# Fitting a minibinder to a bacterial Ig-like domain

The surface that the binder covered ran along an exposed β-strand of the target, a bacterial Ig-like domain-containing protein from Lactobacillaceae. On one side lay more strands, dotted with threonines, and on the other lay short helical turns presenting a valine and a leucine.

Target sequence: MASQASIDTKDSTLVAGPSTTWKVADNFVSATDEAGSALKLSDITVSGTVDPTKAGRYEVTYSYTDAAGNAVTKTATITVVASQASIDTKDST

Starting minibinder, 93 residues: SREQILARLYAEISKLQKEVVKNPKSPDVRRKAIRIRRLMLRIRRIDPKVKNISIEFADDDAEYRAELEKNGSLSFFRDGKPLKGLHPLKPVQ

Computed backbone of the complex, before any changes:
């Protein structure tokens, strides 16, 4: 039987850059345990990572395993898009 | 199922990781790190598309990450920095 627990996530898009950051909370929305009680992000295991400086498609998976050993998972997609190419022709004067 | 097997492996790794970060000076740390790596290598075998395996969790204080690199080196991080007092587990030759 599948767990009654649930995890909600969201997908996101970032622009690649040295100042762009990613944290595990960014794609987590909410979760509930088998009794319907709220779970915190600290109850959730996250696999995968995002390199916010390198364009690409990344998947991270959020998971929760209850005391009976039943697991629920949800995968979020993070798309890091290349920064728009530009030609710097502006005169600094 | 494959998804359930992976979720159980991630949960076991997260439990061990939490124990390691809670007491990084414990004499058990090396044994637990070796077990984490063994479990991560099982994940890599099940899903060979993953070259780096990264498992994270967050609590109220920090984000913690354990990363298995392609070469088999296992490293631990707190908020993106090497976890103080816990050296990487180097690859086995």
């Amino acid at each position: 039987m599948a767990s009654q627990a649930s995890i909600d996530t969201k997908d996101s898009t970032l622009v690649a850059g040295p100042s762009t950051t990613w944290k595990v909370a960014d794609n987590f929305v909410s979760a509930t345990d088998e009794a319907g009680s709220a779970l915190k992000l600290s109850d959730i295991t996250v696999s995968g990572t995002v390199d916010p400086t390198k364009a690409g498609r990344y998947e991270v998976t959020y998971s929760y395993t209850d005391a009976a050993g039943n697991a629920v998972t949800k995968t979020a997609t993070i798309t890091v898009v290349a920064s728009q190419a530009s030609i710097d022709t502006k005169d600094s004067t | 199922s494959r998804e359930q097997i992976l979720a159980r492996l991630y949960a076991e790794i997260s439990k061990l990781q939490k124990e390691v970060v809670k007491n990084p000076k414990s004499p058990d740390v090396r044994r637990k790190a070796i077990r984490i790596r063994r479990l991560m290598l099982r994940i890599r075998r099940i899903d060979p598309k993953v070259k780096n395996i990264s498992i994270e969790f967050a609590d109220d204080d920090a984000e913690y990450r354990a990363e298995l690199e392609k070469n088999g080196s296992l490293s631990f991080f707190r908020d993106g920095k090497p976890l103080k007092g816990l050296h990487p587990l180097k690859p086995v030759q």

The binder's first strand paired with the target backbone at V46 and G48. Its first helix stretched from target T73 across to S42, and its second strand reached target K23 and V24. All structures and binding changes described here were computational predictions, not experimental observations.

Each mutant was made from the working design, the best sequence up to that point, and was compared with it.

## The second strand and the middle of the helix

The first mutation, E63M, replaced a second-strand glutamate that rested against target K23 and V24 and hydrogen-bonded to the V24 backbone. Relative to the starting design, it made the protein a poorer predicted binder. The mutant could not be placed reliably on the target, so its contacts were unknown. Methionine keeps much of glutamate's reach but lacks the carboxylate, which made loss of the hydrogen bond a plausible cause. E63 was retained.

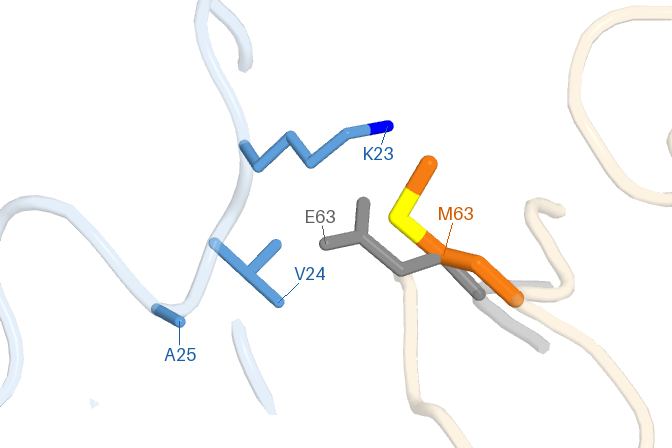
E63M overlaid on the earlier design's pose, with the old side chain in gray, the new one in orange, and target K23, V24 and A25 in blue. In every panel, a dashed line is a polar contact in that particular model; some don't hold up in repeat predictions, and the text doesn't count them.

Y10K exchanged a tyrosine in the first helix, which lay against target S47, for lysine. This mutant was predicted to bind the target far better. The lysine kept the contact with S47 and added a hydrogen bond to it, while binder E3 settled against target T73. A flexible chain ending in an amino group probably suited the small, polar serine better than a rigid aromatic ring had. The Y10K mutant became the working design.

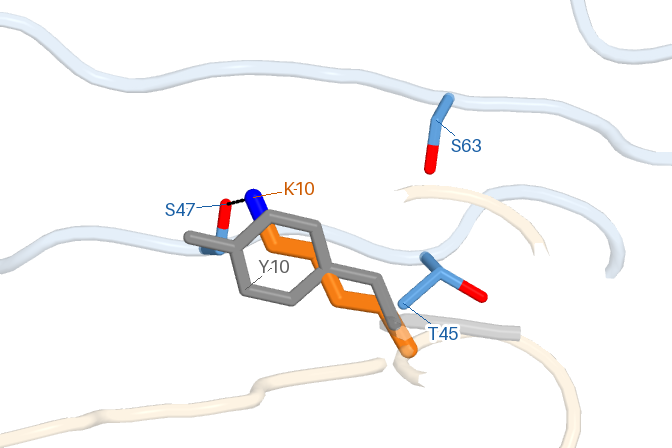
Y10K beside target T45, S47 and S63.

## Along the first strand and its neighboring helix

A58G removed the methyl group from a first-strand alanine that touched target L41 and shared a backbone hydrogen bond with target S42. The mutant was expected to bind less avidly than the working design, and it was set aside. The backbone bond survived, but the L41 contact disappeared, as did the packing of binder E3 against target T73. The methyl group probably supplied useful nonpolar contact, and glycine's flexibility may also have loosened the strand.

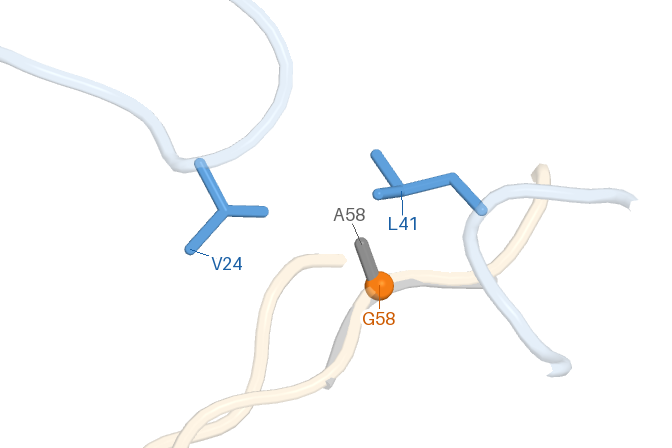
A58G with target V24 and L41.

A7P put proline in place of a helix alanine that only grazed target T65, A71 and T73. Predicted binding was essentially unaffected. The proline ring sat against A71 and T73, while binder E3 lost both its hydrogen bond and its packing with T73. The gain and loss may have cancelled, or neither may have mattered much. Proline often disrupts helices, yet no net penalty appeared here. The working design kept its alanine.

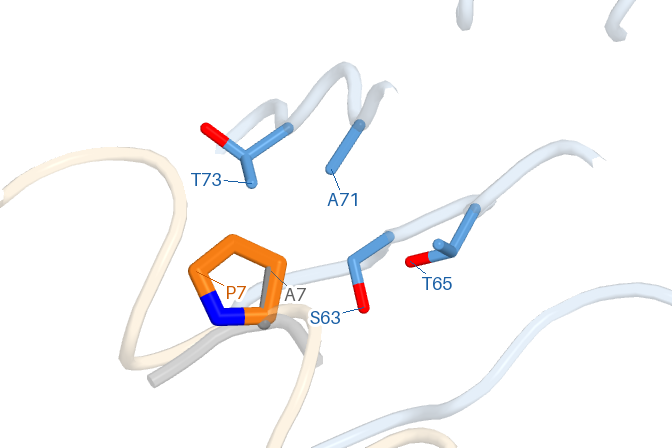
A7P among target S63, T65, A71 and T73.

One helical turn along, A11S added a hydroxyl to an alanine in light contact with target T45 and T65. Applied to the working design, it was computed to be binding-neutral and was not adopted. Serine brushed the same two threonines, and binder E3 no longer lay against target T73. The new hydroxyl formed no hydrogen bond with the target, suggesting that nearness to polar groups was of little use without suitable geometry.

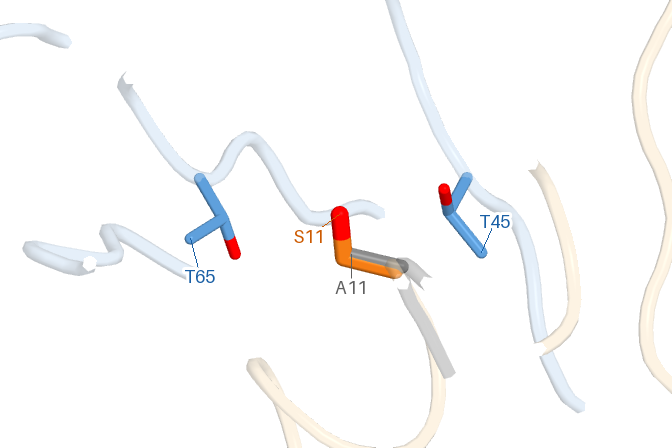
A11S near target T45 and T65.

D59Y replaced a first-strand aspartate that had only marginal contact with target S42. It made the protein a far poorer predicted binder than the working design and was discarded. No dependable bound arrangement emerged, and the aspartate's slight contact did not explain so large an effect. The bulky ring may have been hard to accommodate, or the aspartate may have supported the binder's local shape.

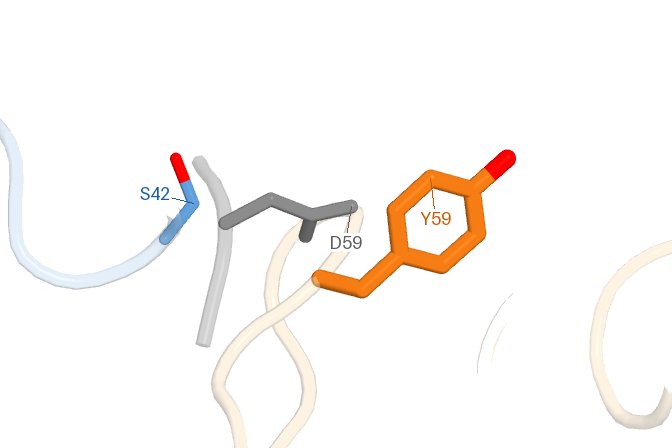
D59Y next to target S42.

In the same strand, I55M substituted methionine for an isoleucine that leaned on target S47. In the model, this mutant bound far worse. Methionine still touched S47, and binder S54 even gained contact with target T49, so the contacts offered no clear explanation. One possibility was that isoleucine, whose β-branched side chain favors strands, held this segment in a better shape for pairing. I55 stayed.

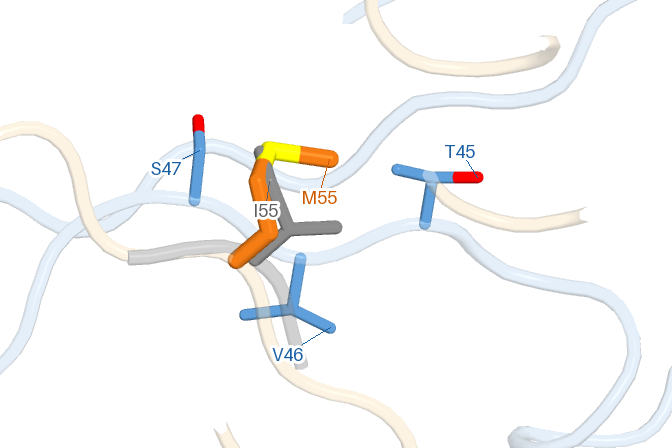
I55M alongside target T45, V46 and S47.

R8E reversed the charge of a helix arginine that hydrogen-bonded to the backbone of target G69. The resulting binder was expected to bind far less avidly than the working design, so arginine was kept. The mutant's position on the target was uncertain. Arginine can donate hydrogen bonds to a backbone carbonyl, whereas the shorter, negatively charged glutamate cannot, and the mutation probably removed an anchor for the helix.

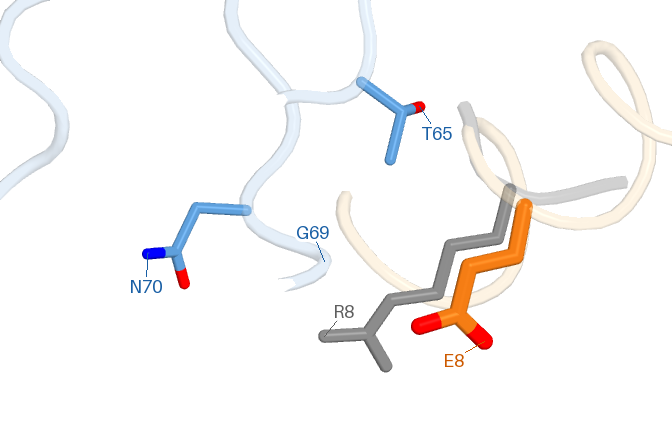
R8E with target T65, G69 and N70.

A58N introduced a polar amide at the alanine that met target L41 and bonded through its backbone to target S42. Predicted binding suffered greatly, and the mutation was rejected. There was no trustworthy complex to inspect, but an amide beside leucine would probably give up water without gaining a hydrogen-bond partner. Together with A58G, the result suggested that this site preferred a nonpolar side chain.

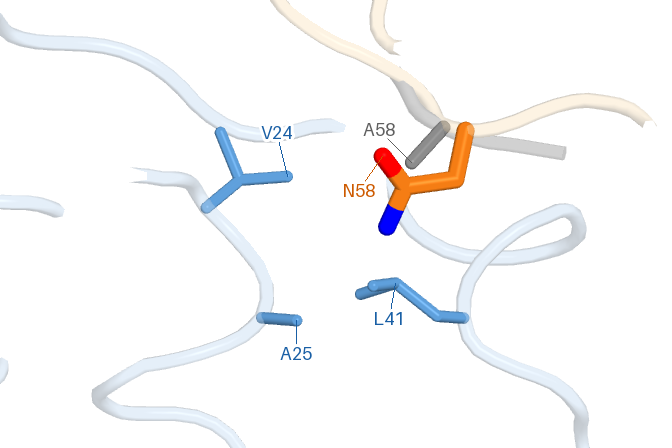
A58N overlaid on the earlier design's pose, near target V24, A25 and L41.

## The helix face, from its middle to its N-terminal end

K10L placed leucine where the binder's lysine had both touched and hydrogen-bonded to target S47. The mutation strongly disfavored modelled binding and was not kept. The mutant had no well-defined placement on the target. Leucine is shorter than lysine and has no polar tip, so it was probably a poor partner for the serine hydroxyl.

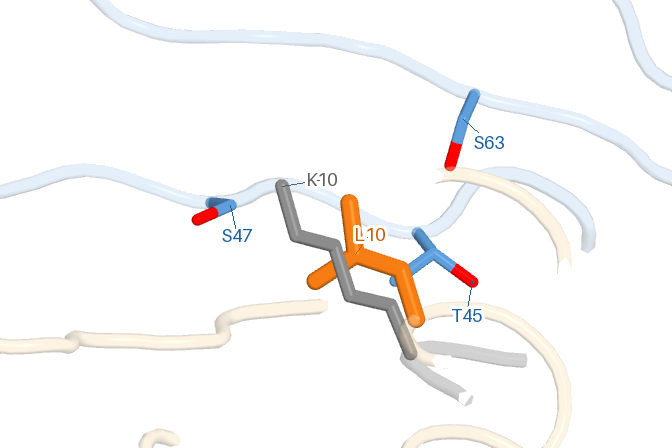
K10L beside target T45, S47 and S63.

Near the start of the helix, E3G removed a glutamate side chain that lay against target T73 and hydrogen-bonded to it. The mutant was predicted to be about equivalent to the working design, which stayed unchanged. Glycine made no lasting contact with the target. The T73 interaction therefore seemed to contribute little, as often happens at the rim of an interface, where water competes for hydrogen bonds.

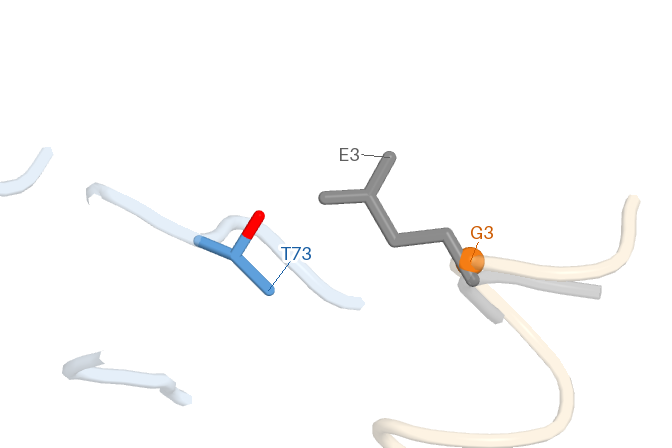
E3G near target T73.

K10N exchanged the lysine bonded to target S47 for a shorter, neutral, polar residue. This mutant was computed to bind far worse. Asparagine only skimmed target T45 and S47, and packing was also lost between binder E3 and target T73 and between binder E56 and target V46. Polarity alone was apparently insufficient. Compared with tyrosine, leucine and asparagine, lysine probably benefited from combining flexible reach with a charged hydrogen-bond donor, and it remained in place.

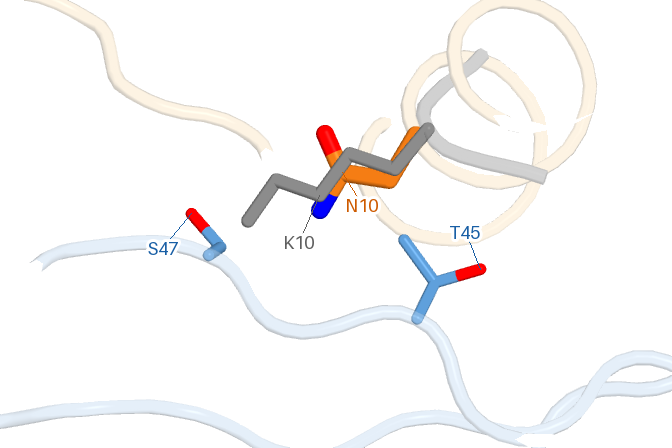
K10N with target T45 and S47.

Q4E turned an amide into a carboxylate at a helix position that contacted target A71 and hydrogen-bonded to its backbone. The mutant was expected to bind less avidly than the working design and was dropped. Glutamate held no persistent target contact, and neighboring binder E3 lost its interactions with target T73. Because glutamine and glutamate are nearly the same shape, the likely cause was loss of the amide's hydrogen-bond donor or the added negative charge beside E3.

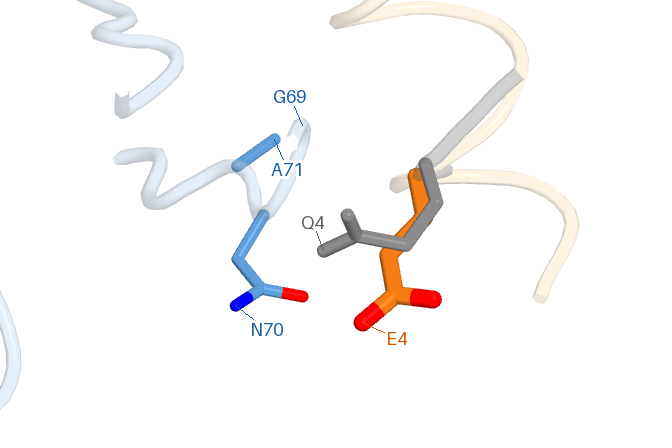
Q4E near target G69, N70 and A71.

## The two flanks of the interface

E63R put arginine in place of the second-strand glutamate that lay against target K23 and V24 and bonded to the V24 backbone. Modelled binding suffered severely, and glutamate was again retained. No reliable docked structure was obtained. Like methionine, arginine could not reproduce a carboxylate's acceptance of a hydrogen bond from a backbone NH. Its positive charge may also have been repelled by target K23, which would fit the larger penalty.

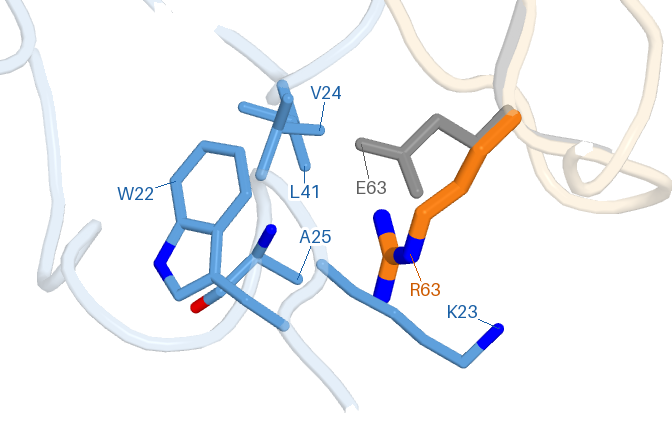
E63R overlaid on the earlier design's pose, with target W22, K23, V24, A25 and L41.

On the opposite flank, E3Q neutralized the glutamate that touched and hydrogen-bonded to target T73. Applied to the working design, it was predicted to be binding-neutral and was not carried forward. Glutamine formed no stable contact with the target. This agreed with E3G and strengthened the inference that the hydrogen bond to T73 was dispensable.

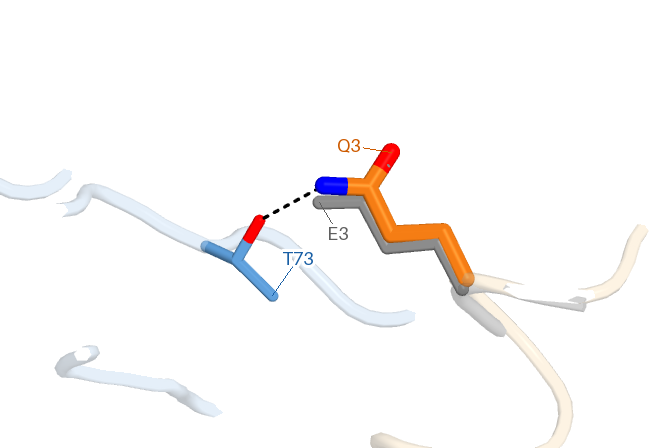
E3Q beside target T73.

## The side chains of the first strand

A58I enlarged the alanine that contacted target L41 and shared a backbone hydrogen bond with target S42. The result was a roughly equivalent predicted binder, so the working design kept alanine. Isoleucine reached both V24 and L41 of the target, but binder K18 lost its hydrogen bond to the S42 backbone and binder E63 lost contact with target K23. Nonpolar character again appeared to suit the site, although the extra bulk may have cost as much among its neighbors as it gained directly.

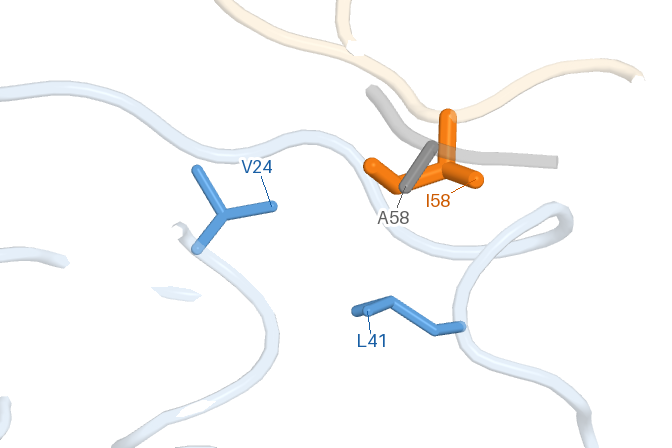
A58I with target V24 and L41.

E56M replaced a glutamate that rested against target V24 and V46 and paired through its backbone with V46. This mutant was predicted to bind the target better. Methionine preserved those interactions and also reached target W22 and S47, while binder E3 lost its contacts with target T73. A flexible, nonpolar side chain probably suited the tryptophan and two valines better than a carboxylate, which is costly to withdraw from water. E56M was added to the working design.

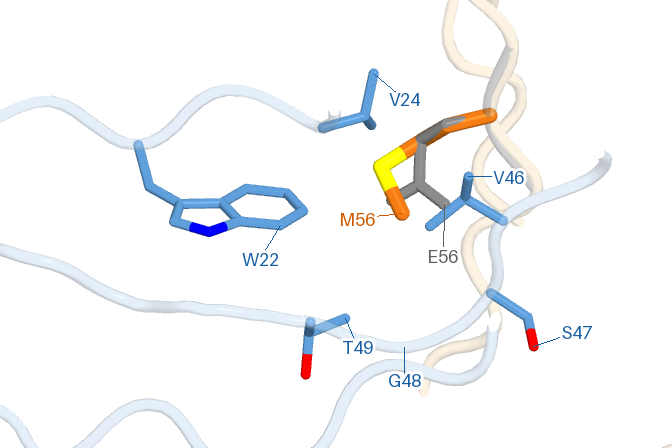
E56M among target W22, V24, V46, S47, G48 and T49.

## The interface as a whole

The best design carried Y10K and E56M. It was predicted to bind far better than the starting design, and its interface was modelled with confidence.

Final sequence: SREQILARLKAEISKLQKEVVKNPKSPDVRRKAIRIRRLMLRIRRIDPKVKNISIMFADDDAEYRAELEKNGSLSFFRDGKPLKGLHPLKPVQ

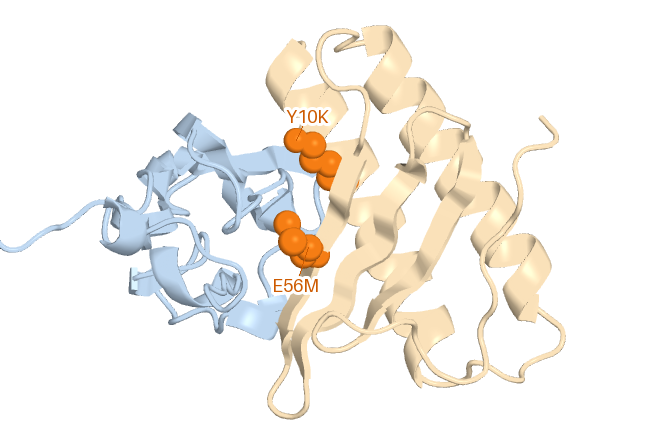
The final complex, with the target in pale blue, the binder in pale orange, and the side chains changed by Y10K and E56M as orange spheres.

The predictions favored a binder whose first strand paired with the target backbone, with binder S54, M56 and A58 bonded to target G48, V46 and S42, respectively. Nonpolar side chains were preferred where that strand faced target W22, V24, L41 and V46: methionine at binder position 56, and alanine or isoleucine at 58. Binder I55 and D59 were also worth preserving, although each was tested with only one substitute and their contacts did not reveal why.

Around this strand, the predictions favored polar side chains matched to their partners. The helix called for long hydrogen-bond donors, with binder Q4 and R8 reaching the target backbone at A71 and G69, and binder K10 reaching target S47. The second strand called for an acceptor, binder E63, at the backbone of target V24. Binder S14 and K18 also made contacts but were not tested, while positions 3, 7 and 11 tolerated the substitutions tried.

The binder changes to avoid, according to the predictions, were glutamate at 4 or 8, tyrosine or the shorter leucine and asparagine at 10, methionine at 55, glycine or asparagine at 58, tyrosine at 59, and loss of the carboxylate at 63.